The target is the bacterial large ribosomal subunit protein uL6.

Target sequence: MSKIGKQPVQISEGVIIEISPTLVKVQGPKGVINRPIARGVTVEIKDKQILVSVRGNSKPAMSLHGTTRALLNNDVIGVTKGWSKSLELVGTGFRPELAGKILSLTVGYSHPVKIEAPDGITFKVEKMIVTVEGIDKELVGQISANIRGVRPPEPYKGKGIKYTDEVIRRKPGKAAAKTAGPAA

Starting minibinder: ATEEQRENLRHLIRQFRIQLRRFQRLARRAFEEGGGEVSPRDARRLKYKAPFLGVLREAIVEEARDQ

Predicted starting complex, target first:
Amino acid sequence: MSKIGKQPVQISEGVIIEISPTLVKVQGPKGVINRPIARGVTVEIKDKQILVSVRGNSKPAMSLHGTTRALLNNDVIGVTKGWSKSLELVGTGFRPELAGKILSLTVGYSHPVKIEAPDGITFKVEKMIVTVEGIDKELVGQISANIRGVRPPEPYKGKGIKYTDEVIRRKPGKAAAKTAGPAA
Amino acid sequence: ATEEQRENLRHLIRQFRIQLRRFQRLARRAFEEGGGEVSPRDARRLKYKAPFLGVLREAIVEEARDQ
Repeated sequence: MSKIGKQPVQISEGVIIEISPTLVKVQGPKGVINRPIARGVTVEIKDKQILVSVRGNSKPAMSLHGTTRALLNNDVIGVTKGWSKSLELVGTGFRPELAGKILSLTVGYSHPVKIEAPDGITFKVEKMIVTVEGIDKELVGQISANIRGVRPPEPYKGKGIKYTDEVIRRKPGKAAAKTAGPAA
Repeated sequence: ATEEQRENLRHLIRQFRIQLRRFQRLARRAFEEGGGEVSPRDARRLKYKAPFLGVLREAIVEEARDQ
């Protein structure tokens, strides 16, 4: 028996669910997600709720139950509200540029690093902020993590690509006193 | 420029190694926990992780050409 998987997923207004033995189609204002359903999982609709059941009560079955419920819940949110994650480029001369679906990241390497938005992902760039949008939460998270992974924040200077809500712990250095540069 | 270029390459290689280890761990767990069969969810997760390794590889190659 999976405690988490038995909790129903609320179907938001404007969401249409179509269930087949191996697939759940989640359709809403922002798009459509076709969610593959693993063997041993049953999905049904009751009273504007999605109910997930699994065969057996082993630990793998209970994990699969909870995972499936979570994915469907994220899909319902995704096709109505959408998912987004924002990142900020921190550093002198760092900048993002967007050309179609190609994000170019100038982050201190000799060449910009280019990331193409896969289907279902939209990039937005404003000043030093990159926003990753989409209806699939896992994909938004993965693409955002990829962007950050190009140059994660450094411990001493904080330079790099960070999530906008990320707190960067800087290690104090022995060079704490301000070093006045030569007069220009 | 030479020291900056070396540090850039070290950083890119480090990021590539981190992402490769994560991909290998995911692939291993997906195969082992699936009893030799990869679930549709794990197959999708692997699909979205793999292209980034290519991005980092190309960045490494471009940085090395400037050496």

All structures and outcomes here are computed predictions, and none has been confirmed by experiment.

## Step 1: position 8

The binder's first helix takes glutamine in place of Asn8, which hydrogen-bonds to the target's Gly108 backbone and rests against Tyr109. The model suggests that affinity stays about where it was. Gln8 touches Gly108 and hydrogen-bonds to the target's Arg151, so one polar contact may substitute for another.

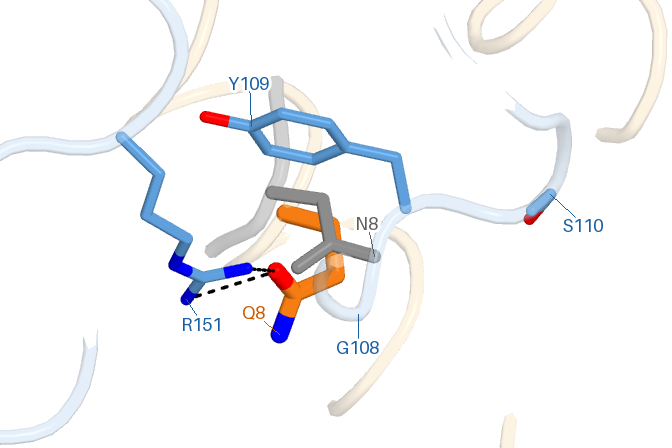
Glutamine in place of Asn8 near Gly108, Tyr109 and Arg151, with the old side chain gray, the new one orange and target residues blue. The close-ups each come from a single predicted structure, whose polar contacts are dashed; the text follows the consensus of the predictions, so the two can differ.

## Step 2: positions 12 and 63

This step puts tyrosine in place of Leu12, which lies against the target's Tyr109, and aspartate in place of second-helix Glu63, which hydrogen-bonds to the target's Ser110. The predicted outcome is a large loss of affinity. Asp63 keeps those bonds and Tyr12 bonds to the backbone of Gly108 and Tyr109, but the binder's Asn8 loses both residues. The ring may crowd this target loop, though neither change is isolated.

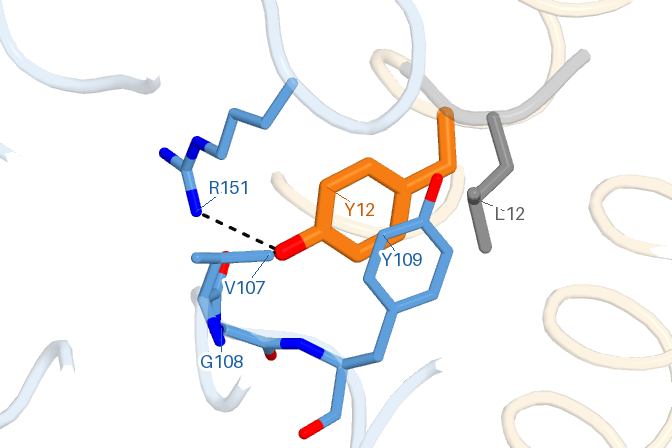
Tyrosine in place of Leu12, with the target's Gly108, Tyr109 and Arg151.

## Step 3: position 66

Near the binder's C-terminus, leucine goes in place of Asp66, a hydrogen-bond partner of the target's His111. Afterward, computed affinity is much the same. Leu66 only grazes Ser110 and His111, suggesting that the lost bond contributes little.

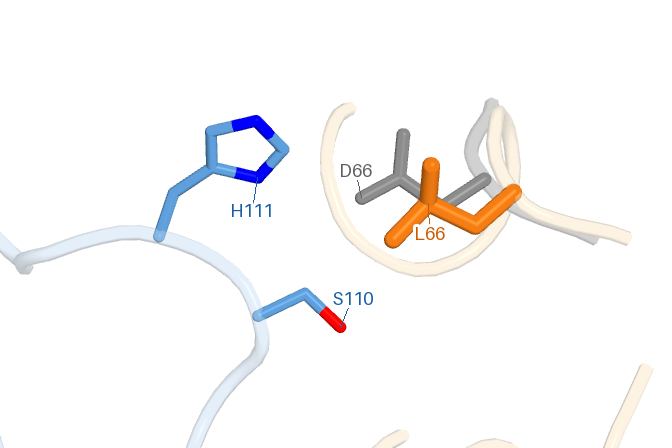
Leucine in place of Asp66, with the target's Ser110 and His111.

## Step 4: position 12

The change is arginine in place of Leu12, the binder's nonpolar contact with the target's Tyr109. Predicted affinity falls far below the incumbent's. Arg12 hardly reaches Tyr109. Losing a snug hydrophobic contact is the likely cost, and positive charge near the target's Arg151 may add to it.

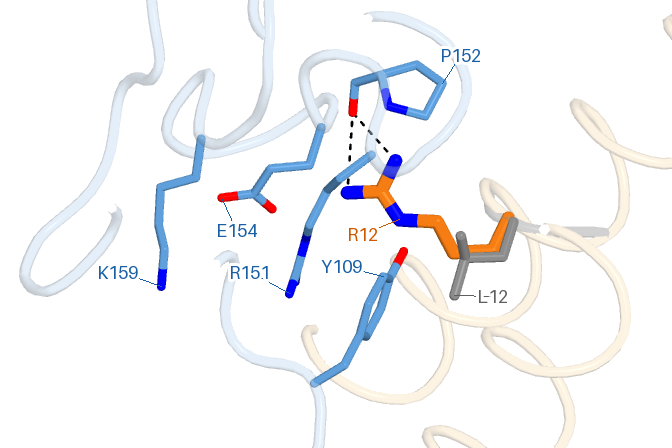
Arginine in place of Leu12 near the target's Tyr109, Arg151 and Pro152, with the old binder laid onto the new pose.

## Step 5: positions 8 and 62

The binder takes isoleucine in place of Asn8, which meets the target's Gly108 and Tyr109, and asparagine in place of Glu62, which leans on the target's His111. Modelled recognition is poorer than the incumbent's. The Tyr109 and His111 contacts survive, but isoleucine's side chain cannot hydrogen-bond to Gly108. That is a plausible cause, though Asn62 may share responsibility.

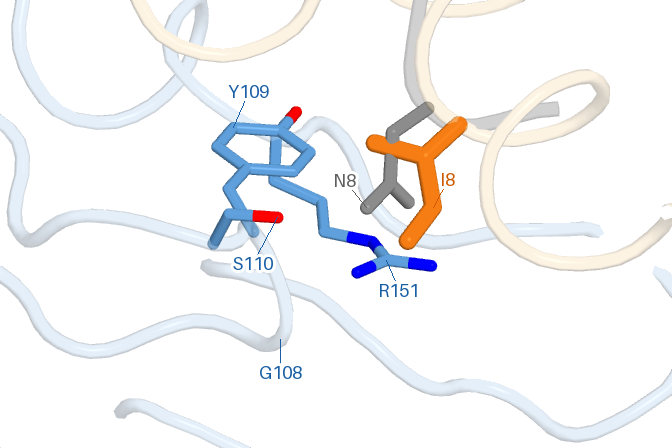
Isoleucine in place of Asn8, with the target's Gly108, Tyr109 and Arg151.

## Step 6: position 52

The second helix takes serine in place of Phe52, whose ring covers Asn146, Gly149 and Val150 on a target helix. In prediction, the variant looks neither better nor worse. Ser52 reaches only Asn146, but new contacts may compensate: the binder's Arg45, Tyr48 and Val55 meet the target's Glu138, Asn146 and Ile115, respectively.

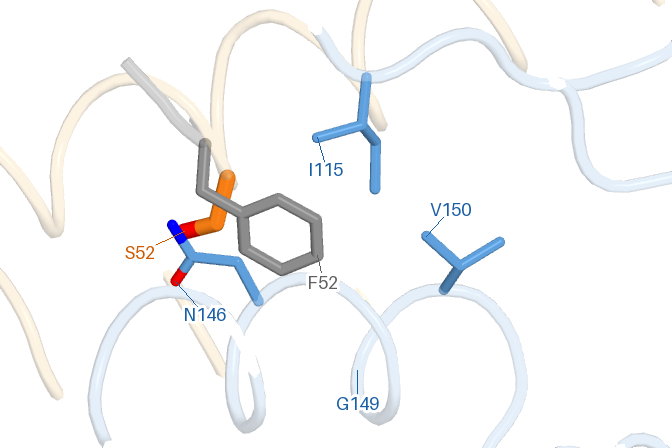
Serine in place of Phe52, with the target's Ile115, Asn146, Gly149 and Val150.

## Step 7: position 62

Here serine goes in place of Glu62, beside the target's His111. The model leaves affinity essentially unmoved. Ser62 still touches the histidine, so this contact seems to need neither length nor charge.

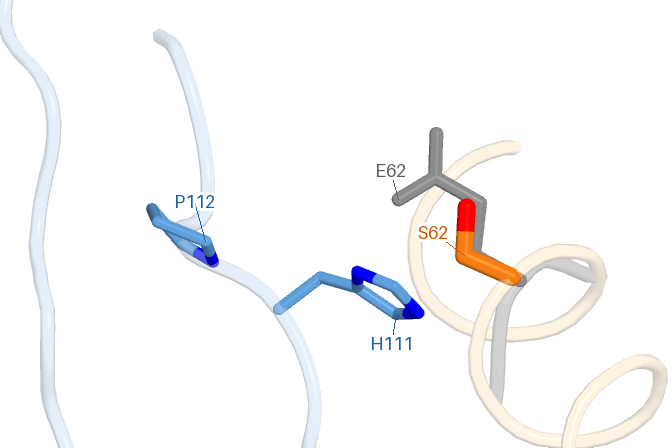
Serine in place of Glu62, with the target's His111 and Pro112.

## Step 8: positions 5 and 49

The changes are phenylalanine in place of Gln5, which brushes the target's Ser110, and leucine in place of Lys49, which hydrogen-bonds to the target's Gln142. No real shift in affinity is predicted. Phe5 finds no stable partner and Leu49 only skims the target's Asn146, so the Gln142 bond appears dispensable.

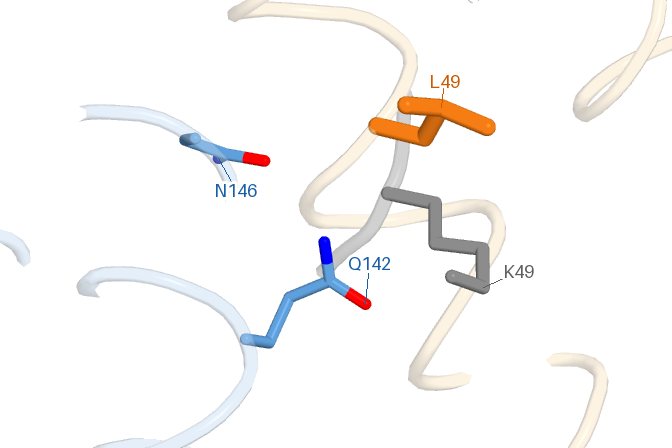
Leucine in place of Lys49, with the target's Gln142 and Asn146.

## Step 9: positions 52 and 63

This step pairs tyrosine in place of Phe52, on the target's Asn146, Gly149 and Val150, with aspartate in place of Glu63, at the target's Ser110. Computed affinity is lower. Asp63 preserves the Ser110 contacts, while Tyr52 trades packing against Gly149 and Val150 for backbone hydrogen bonds to Asn146 and Val150. That trade may be unfavorable, but this pair alone cannot establish it.

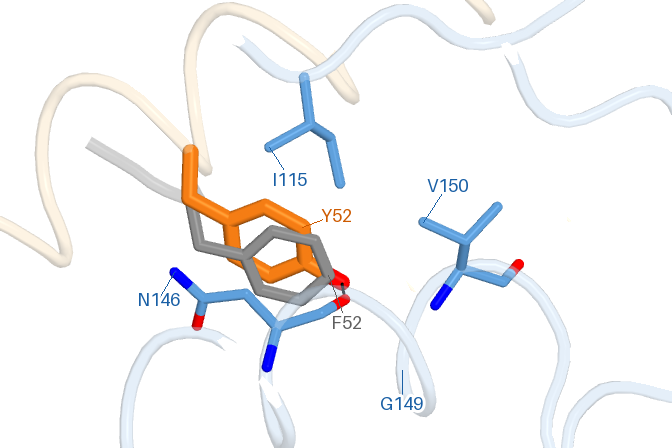
Tyrosine in place of Phe52, with the target's Asn146, Gly149 and Val150.

## Step 10: position 52

Now tyrosine in place of Phe52, on the same target patch, is the only change. Predicted affinity declines from the incumbent's, so tyrosine is enough to cause a loss. It hydrogen-bonds to the backbone of Asn146, Gly149 and Val150 but packs only against Asn146. Since little serine is tolerated, the likely trouble is fitting and desolvating a hydroxyl at the tip of a bulky ring.

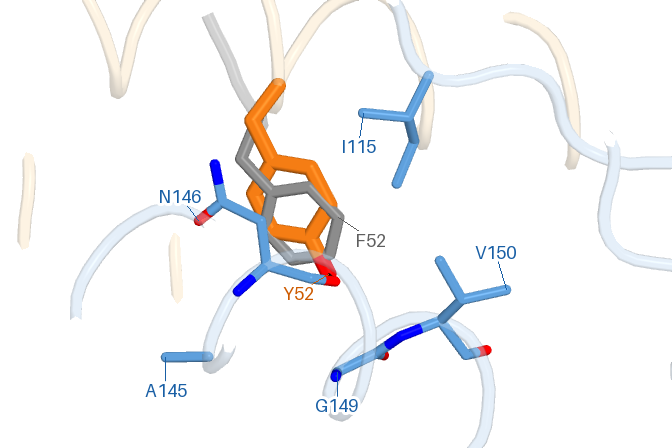
Tyrosine alone in place of Phe52, with the target's Ala145, Asn146, Gly149 and Val150.

## Step 11: positions 11 and 63

The binder takes isoleucine in place of His11, which contacts the target's Tyr109, and glutamine in place of Glu63, which bonds to the target's Ser110. Modelled recognition improves, and this variant becomes the incumbent. Ile11 only grazes Tyr109 and Arg151, while Gln63 retains the bonds to Ser110's side chain and backbone. The binder's Asn8 gains a hydrogen bond to the target's Arg151, and its Arg45 a salt bridge to Glu138. Both have appeared before without a gain, so the contacts do not settle the cause.

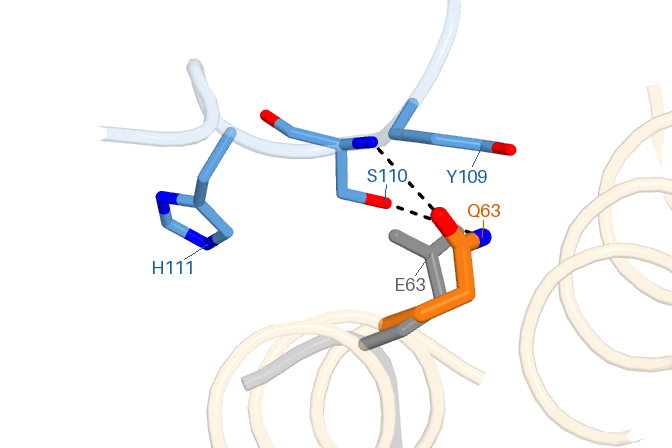
Glutamine in place of Glu63, with the target's Tyr109, Ser110 and His111.

## Step 12: position 49

The change is arginine in place of Lys49, which touches and hydrogen-bonds to the target's Gln142. The variant is expected to bind about as well as the incumbent. Arg49 keeps the touch without the bond, again suggesting that the bond matters little.

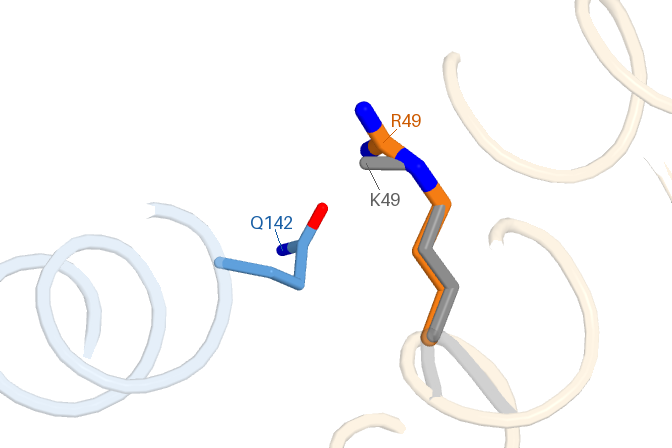
Arginine in place of Lys49, with the target's Gln142.

## Step 13: positions 12 and 15

The first helix takes histidine in place of Leu12, against the target's Tyr109, and isoleucine in place of Gln15, against the target's Pro152. The model suggests much lower affinity. Both contacts persist and Ile15 also reaches Arg151, but the binder's Asn8 slips off Tyr109 and its Gln63 loses the Ser110 backbone bond. A poor substitute for leucine would fit the earlier steps, although Ile15 may contribute.

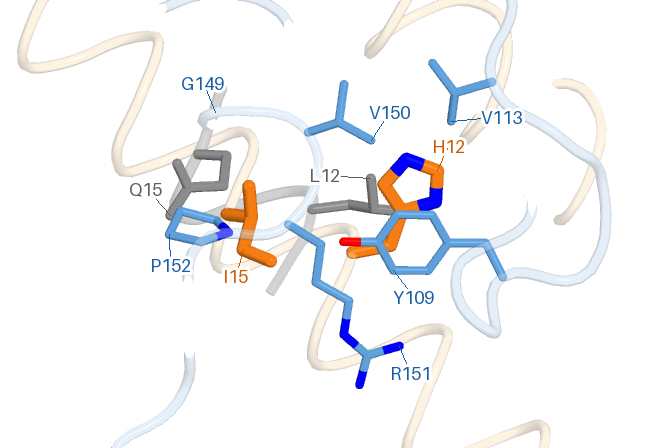
Histidine in place of Leu12 and isoleucine in place of Gln15, with the target's Tyr109, Arg151 and Pro152.

## Step 14: positions 8 and 62

Aspartate goes in place of both Asn8, which meets the target's Gly108, Tyr109 and Arg151, and Glu62, beside the target's His111. The predicted outcome is about level. Asp62 keeps its contact. Asp8 stays against Tyr109 and forms a salt bridge with Arg151, which may offset its lost Gly108 bond.

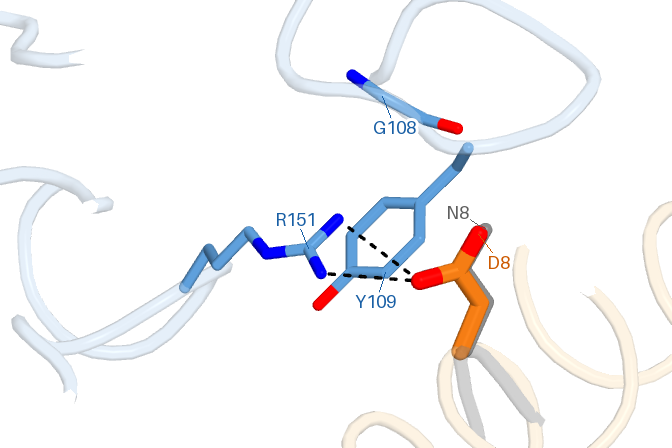
Aspartate in place of Asn8, with the target's Gly108, Tyr109 and Arg151.

## Step 15: position 62

This step tries leucine in place of Glu62, next to the target's His111. Computed affinity is about the same. Leu62 also rests on the histidine, which apparently accepts polar and nonpolar neighbors alike.

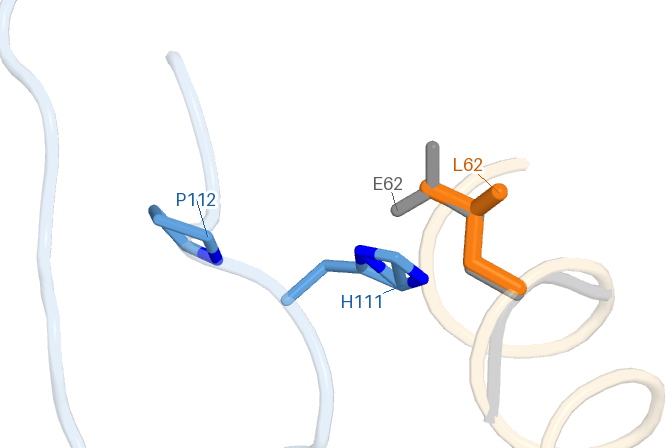
Leucine in place of Glu62, with the target's His111 and Pro112.

## Step 16: position 51

The change is glutamate in place of Pro51, a second-helix residue with no stable target contact. Predicted affinity improves, and the variant becomes the incumbent, carrying Ile11 and Gln63 with it. Glu51 has no steady partner either, and the binder's Arg45 loses its salt bridge to the target's Glu138, so contacts do not explain the gain. Proline lacks the backbone NH that helices use, and replacing it may steady this helix.

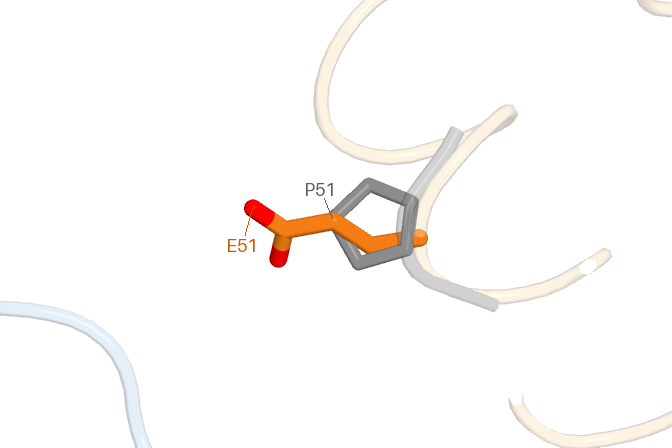
Glutamate in place of Pro51, with no target residue close enough to draw.

## Step 17: positions 11 and 52

The binder takes threonine in place of Ile11, at the fringe of the target's Tyr109 and Arg151, and leucine in place of Phe52, over Asn146, Gly149 and Val150. Modelled recognition roughly equals the incumbent's. Thr11 remains marginal. Leu52 loses Val150, perhaps offset by the binder's Gln15 and Tyr48 reaching the target's Gly149 and Ile143, respectively.

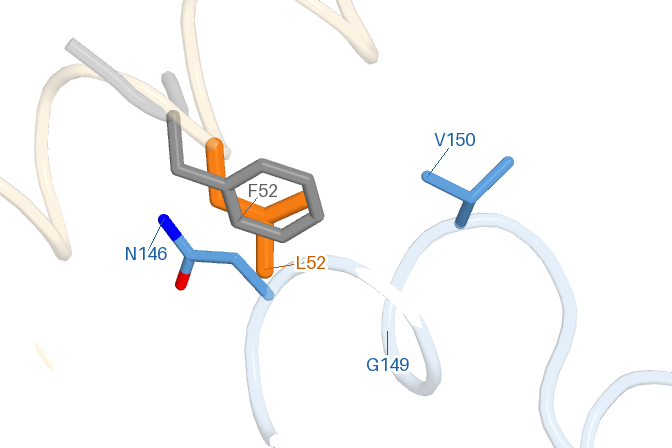
Leucine in place of Phe52, with the target's Asn146, Gly149 and Val150.

## Step 18: positions 62 and 63

The changes are leucine in place of Glu62, beside the target's His111, and glutamate in place of Gln63, bonded to the target's Ser110. In prediction, the variant looks no better or worse. Leu62 holds His111, and Glu63 keeps the Ser110 bonds while touching Tyr109. Restoring glutamate seems to cost little, hinting that step 11 owed more to replacing His11, though no variant isolates that change.

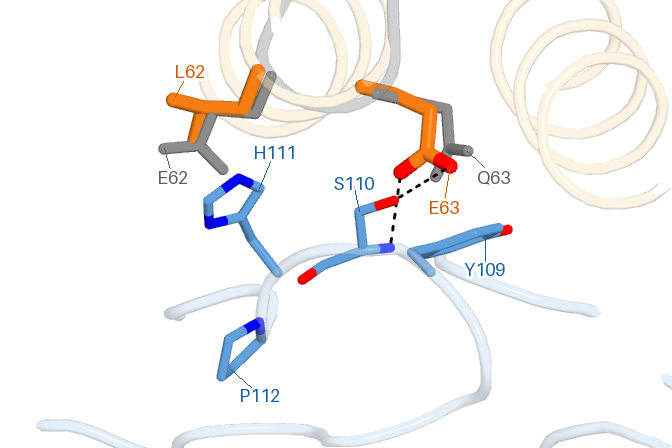
Leucine in place of Glu62 and glutamate in place of Gln63, with the target's Tyr109, Ser110 and His111.

## What the target wants

The best design comes from step 16 and carries Ile11, Glu51 and Gln63. It is predicted to bind far better than the start, with a confidently modelled interface.

Final sequence: ATEEQRENLRILIRQFRIQLRRFQRLARRAFEEGGGEVSPRDARRLKYKAEFLGVLREAIVEQARDQ

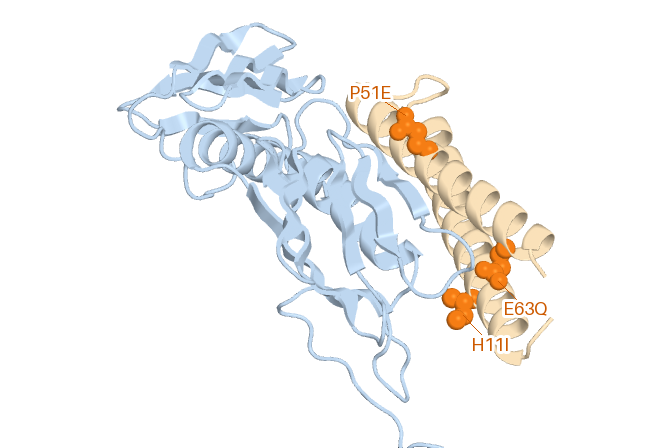
The final complex, with the target pale blue, the binder pale orange and side chains that differ from the start as orange spheres.

The predictions favor leucine at binder position 12, against the target's Tyr109. They also favor a polar residue at 8 that can bond to Gly108 or Arg151, and glutamine or glutamate at 63 for Ser110. Isoleucine or threonine suits 11, and glutamate is preferred to proline at 51. Position 52 accepts phenylalanine, leucine or serine, while 49, 62 and 66 appear permissive.

Other binder contacts persist but were never varied: Pro40 with the target's Pro36, Arg41 with Leu71 and Glu138, Arg44 with Asp136, and Tyr48 with Leu139. These suggest keeping positive charge opposite the target's acidic residues and hydrophobic bulk beside its leucine.

The predictions argue against arginine at 12 and tyrosine at 52. On evidence from paired changes only, they also disfavor tyrosine or histidine at 12 and isoleucine at 8. Extra hydrogen bonds alone are a poor guide here, since tyrosine adds them at both 12 and 52 in designs predicted to bind worse.